Client: The target is the NIF system FeS cluster assembly NifU N-terminal domain-containing protein from Candidatus Pelagibacteraceae.

Target sequence: MIDKEIIKIASNTENHGALDNHTHFSKLKNSICGDDMKIYLIVENNKITNFKYECESCIYCQASVSLLSRKAKNILIEKVKNFAQQANSYFDKNTNSFDKEWKEFDKIMTKNNISRKECLLLPINTMLDALSKKSL

Starting minibinder: NLSPAMIAVPAAFALAGRLIRESRAASGSEELSEDVYDAVEITLETIKGIVSGDPEAKRVVEEALREIRKDRNN

Folding the sequences together gives this model.
Amino acid sequence: MIDKEIIKIASNTENHGALDNHTHFSKLKNSICGDDMKIYLIVENNKITNFKYECESCIYCQASVSLLSRKAKNILIEKVKNFAQQANSYFDKNTNSFDKEWKEFDKIMTKNNISRKECLLLPINTMLDALSKKSL
Amino acid sequence: NLSPAMIAVPAAFALAGRLIRESRAASGSEELSEDVYDAVEITLETIKGIVSGDPEAKRVVEEALREIRKDRNN
Repeated sequence: MIDKEIIKIASNTENHGALDNHTHFSKLKNSICGDDMKIYLIVENNKITNFKYECESCIYCQASVSLLSRKAKNILIEKVKNFAQQANSYFDKNTNSFDKEWKEFDKIMTKNNISRKECLLLPINTMLDALSKKSL
Repeated sequence: NLSPAMIAVPAAFALAGRLIRESRAASGSEELSEDVYDAVEITLETIKGIVSGDPEAKRVVEEALREIRKDRNN
């Protein structure tokens, strides 16, 4: 059975694409499921002011990056990094729901989706990797 | 000079195409289940709403919706 909420979230592709003028970039691949994720960021004044992505990936990965691309915009990088740490521990620590800014992730980061955790985490980790590297 | 809507629509169509291909691979049949038709229609309805401010992008999505609905009812 296909989760209709995952489909709705993934289908919002408004931020799909590349950014030639990105300040931060990363490309990661999930070797288990074969998902491929590219994330292009513009970081200004300690905030992500633009977020674009390209991927060839499963619907769970696409839902995760679609939502991430919308919720991370104009958020302080420190808060974005804190969210990424919470998300990476979610399935291992039986973490409670996310903070208010990230609450919509409760729709996709669920116990029912634990078998897809690598797909769900790939965009978050690609973003975190992009933020750790200068694009020069 | 592609508009954001004209980039977003092909990406959503690729998602719909992936749903169809995965269904056919799993079942071994060209026929789509009702659950897959629902998923494809949800995909197309969602992107239609997202691009509704771009008349050409909206028209392209509406044509795709008509085609999948016609296929569903055959």

Consultant: Nothing here is measured; all structures and effects on binding are computed predictions.

Client: What verdict would you give the binder edit D35E?

Consultant: Neutral; predicted binding is flat. Binder Asp35, on helix 2, has no lasting target contact. The longer glutamate reaches target Met1 and Ile2, hydrogen-bonding to the latter's backbone, but with no evident benefit. The starting sequence remains the working design.

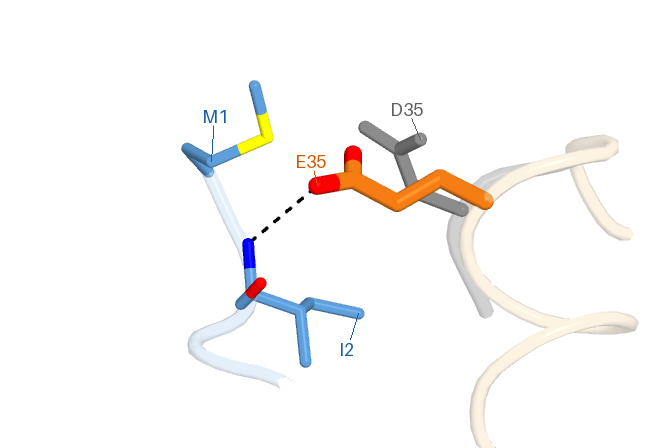
D35E beside target Met1 and Ile2, with the old side chain gray, the new one orange and target residues blue. In every panel, a dashed line is a polar contact in that particular model; a bond that most other predictions lack is treated as absent in the text.

Client: Does A8S hurt binding?

Consultant: Yes, predicted binding suffers badly. Binder Ala8, on helix 1, rests against target Thr13 and hydrogen-bonds to it through its own backbone. With serine, no reliable binding arrangement emerges, perhaps because this close approach leaves little room for a hydroxyl.

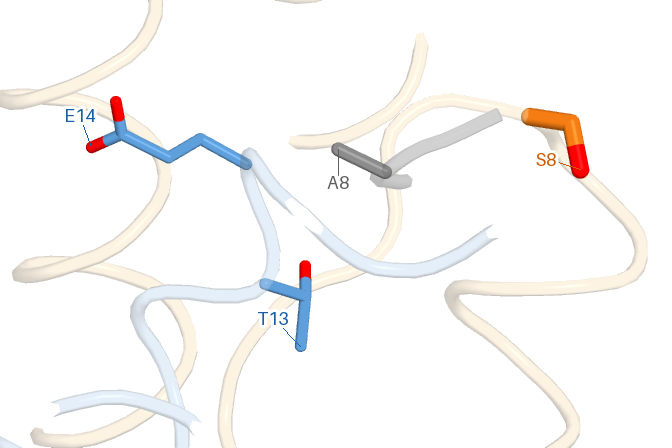
A8S overlaid on the earlier pose, with target Thr13 and Glu14.

Client: Would A11V strengthen the binder's grip?

Consultant: No, the modelled grip is far weaker. Binder Ala11, on helix 1, nestles against target Thr13 and His16. The valine variant cannot be placed with confidence, suggesting that its branched side chain crowds this spot.

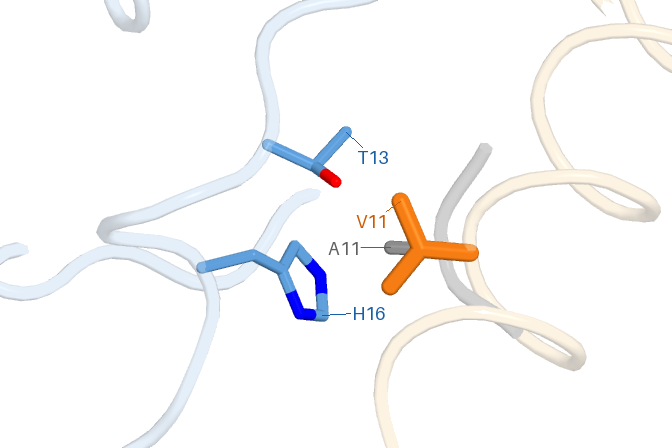
A11V with target Thr13 and His16.

Client: Identify the impact of F13M+T43I+I47V+I50L.

Consultant: Predicted binding strength falls steeply. On binder helix 2, Ile43 loses threonine's hydrogen bond to target Ser11 and lies against target Ile7 and Ser11. Binder Val47 only grazes target Thr13, Leu50 touches target Glu14 as well as Asn12, and Met13, like phenylalanine, makes no lasting contact. Binder Arg18 even gains a salt bridge to target Asp35, so the contacts don't explain the loss, and no single edit can be blamed.

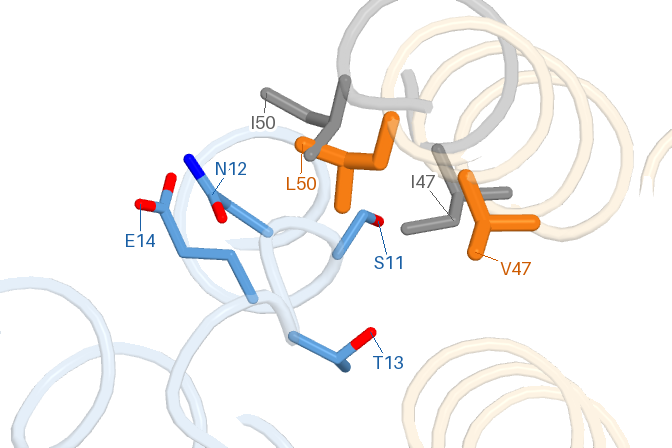
I50L and I47V with target Ser11, Asn12, Thr13 and Glu14.

Client: Up, down or flat: how does A11H affect binding?

Consultant: Down, by a wide predicted margin. Alanine's fit against target Thr13 and His16 gives way to an uncertain placement of the binder. The ring is probably too bulky.

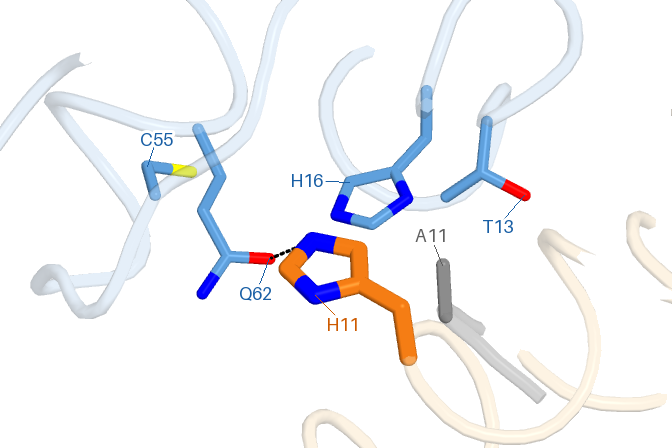
A11H with target Thr13, His16, Cys55 and Gln62.

Client: Should I50V be considered a gain-of-binding variant?

Consultant: Yes, it is predicted to gain binding, and it joins the working design. Binder Ile50, on helix 2, touches target Asn12, while valine meets both Asn12 and Glu14. Leucine also reaches both in the fourth round, so valine's smaller size may matter, though that round's other edits blur the comparison.

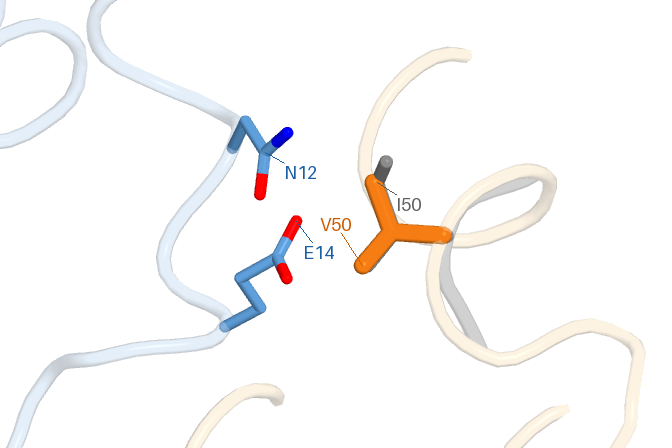
I50V with target Asn12 and Glu14.

Client: What is your verdict on A11M?

Consultant: Unfavourable; computed binding drops sharply. Methionine keeps alanine's contacts with target Thr13 and His16 and extends to Gln62. Elsewhere, binder Asp35 gains a salt bridge to target Lys4, but binder Ile42 parts from target Ile7. Accommodating the long side chain may disturb the packing of helix 2.

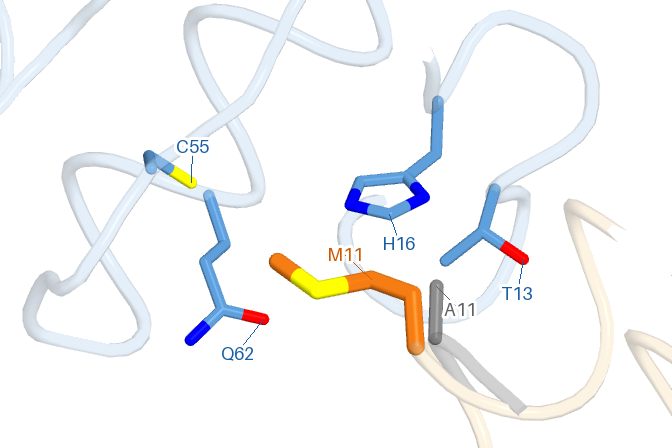
A11M with target Thr13, His16, Cys55 and Gln62.

Client: Does L15Y hurt binding?

Consultant: Yes, severely, in the prediction. Binder Leu15, on helix 1, sits against target Ala10, and with tyrosine no dependable complex appears. A large ring with a polar tip probably fits poorly where the aliphatic side chain lies.

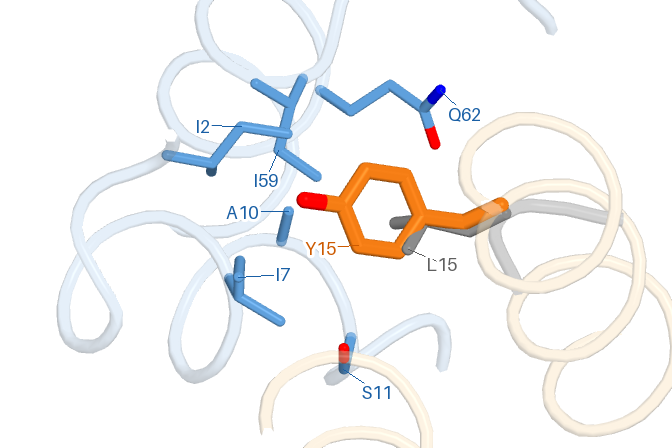
L15Y overlaid on the earlier pose, with target residues including Ile7, Ala10, Ser11 and Ile59.

Client: Would I7T strengthen the grip?

Consultant: Yes, modelled binding strengthens, and the working design now carries I7T+I50V. Binder Ile7, on helix 1, only brushes target His16 and Gly17, and threonine just brushes His16. Binder Ala8 also loses its packing against target Thr13, though their hydrogen bond stays. These contacts don't account for the gain; a smaller, polar residue may simply suit the interface's edge.

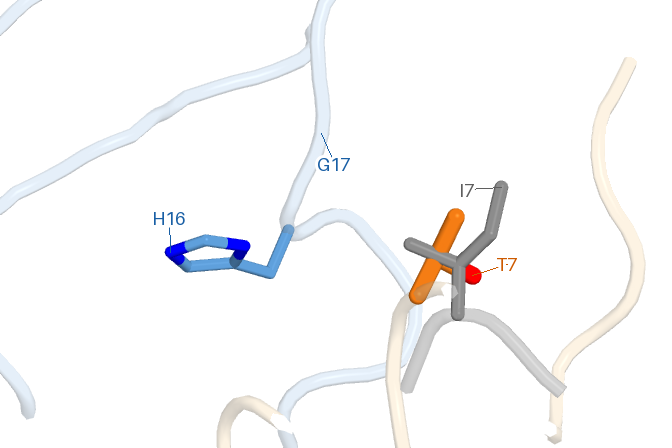
I7T with target His16 and Gly17.

Client: What is the impact of T7S+A11S+R18S+V36A?

Consultant: Expected binding strength decreases greatly. Binder Arg18, on helix 1, hydrogen-bonds to the backbone of target Ser57, a link serine loses. Binder positions 7 and 36 give up faint contacts with target His16 and Ile2 respectively, while binder Ser11 retains alanine's partners. The lost hydrogen bond is a plausible cause, but this round doesn't isolate it.

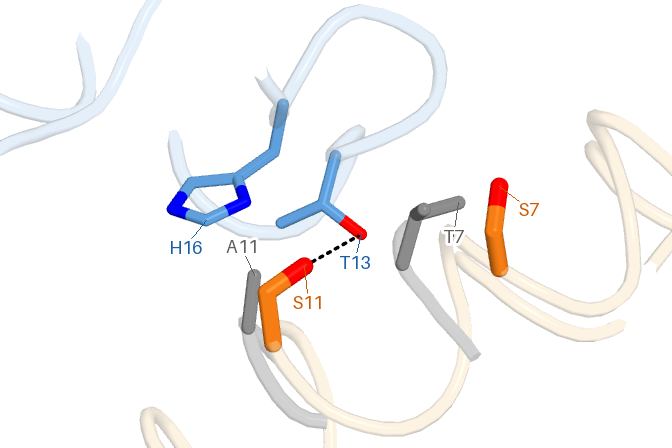
A11S and T7S with target Thr13 and His16.

Client: Up, down or flat for R18V?

Consultant: Far down, the prediction says. Valine's short, nonpolar side chain cannot replace arginine's hydrogen bond to target Ser57, and the binder has no convincing placement. This supports a need for a long hydrogen-bond donor here.

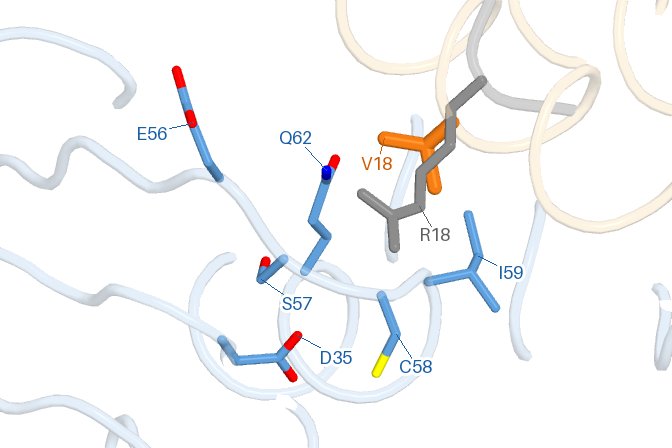
R18V with target residues including Asp35, Ser57, Cys58 and Ile59.

Client: Does T46V count as a gain-of-binding variant?

Consultant: No, it shows a large predicted loss. Binder Thr46, on helix 2, leans on target Ser11, whereas valine makes no lasting contact. The binder shifts, and its Thr43 loses the hydrogen bond to target Ser11. Since valine and threonine are similar in shape, the hydroxyl may help maintain this polar arrangement.

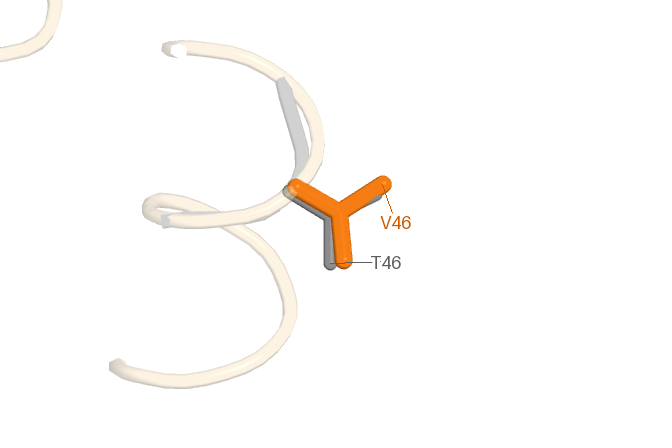
T46V, with the old binder overlaid on the new pose.

Client: What verdict would you give T43I+T46V+V61A+E67K?

Consultant: Favourable; predicted binding goes up, and all four edits enter the working design. Binder Ile43 gives up the hydrogen bond but packs against target Ile7 and Ser11. Binder Val46 now spreads beyond target Ser11 to Lys8 and Asn12. Positions 61 and 67, on binder helix 3, make no lasting target contact before or after.

Valine may suit position 46 once its neighbour at 43 is also nonpolar, replacing a polar patch with a hydrophobic one. That remains an inference, since the helix 3 edits could contribute.

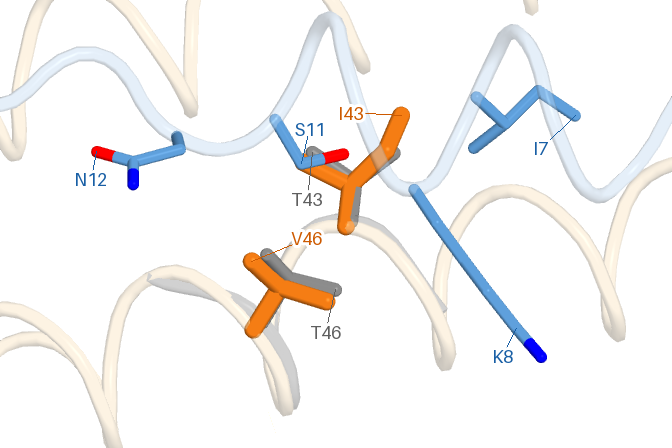
T46V and T43I with target Ile7, Lys8, Ser11 and Asn12.

Client: Does S23A+D35E+V46T+G49E hurt binding?

Consultant: No, computed binding is essentially unchanged, and the working design stays as it is. Binder Thr46 keeps target Ser11 but lets go of Lys8 and Asn12, while binder Glu35 again reaches target Met1 and Ile2. Binder positions 23 and 49 remain without stable target contacts. The effects may cancel, or each may be small.

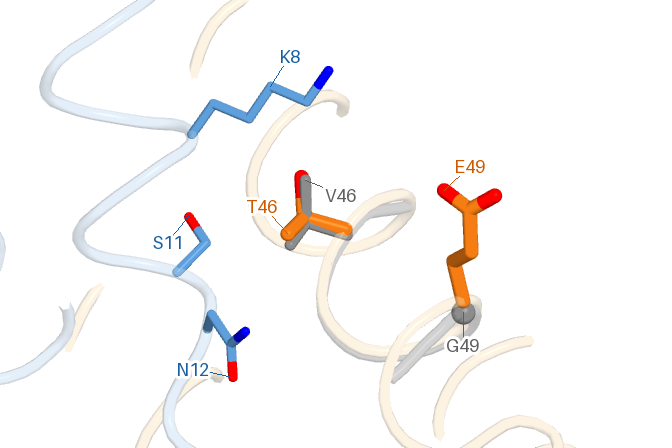
V46T and G49E with target Lys8, Ser11 and Asn12.

Client: Would A11V strengthen the grip of this working design?

Consultant: No, it greatly weakens the predicted grip. Alanine still lies against target Thr13 and His16, and valine again leaves the complex uncertain. The accumulated edits apparently make no extra room.

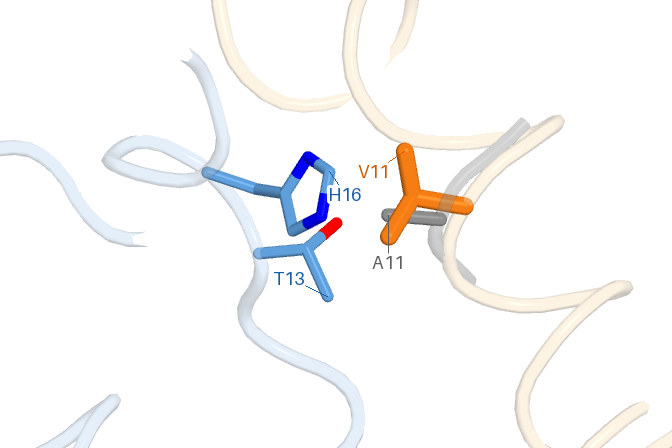
A11V beside target Thr13 and His16.

Client: Identify the impact of A8H.

Consultant: Modelled binding strength decreases sharply. Histidine keeps the backbone hydrogen bond to target Thr13, adds further hydrogen bonding to it, and presses against Thr13 and Glu14. However, binder Val50 loses touch with target Asn12. The ring may gain local contacts at the expense of the wider fit.

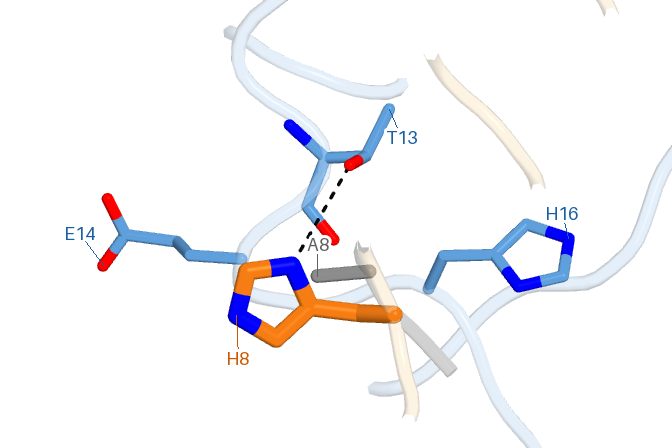
A8H with target Thr13, Glu14 and His16.

Client: Which design comes out best overall?

Consultant: The one carrying I7T+T43I+T46V+I50V+V61A+E67K. It is predicted to bind far better than the start, with a confidently modelled interface.

Final sequence: NLSPAMTAVPAAFALAGRLIRESRAASGSEELSEDVYDAVEIILEVIKGVVSGDPEAKRVAEEALRKIRKDRNN

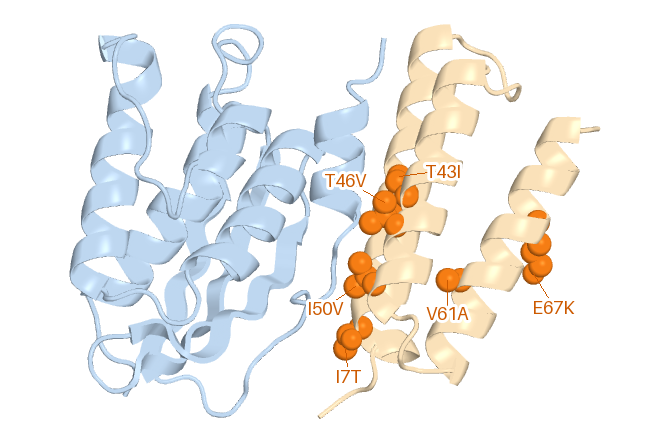
The whole final complex, with the target pale blue, the binder pale orange and side chains that differ from the start as orange spheres.

Client: What does this target want from a binder?

Consultant: On binder helix 1, the predictions favour alanine at 8 and 11, close to target Thr13. Aliphatic Leu15 and Leu19 of the binder cover the target's Ala10 and Ile59 patch, and the long Arg18 reaches the backbone of target Ser57. At the edge, threonine is preferred to isoleucine at binder position 7.

On helix 2, they favour a nonpolar face of Ala39, Ile42, Ile43, Val46 and Val50 along the target stretch from Ile2 to Glu14, with binder Asp38 forming a salt bridge to target Lys4.

They argue against enlarging binder positions 8 or 11, putting tyrosine at 15, shortening Arg18, or placing valine at 46 while 43 is still threonine. Added contacts alone do not ensure better predicted binding.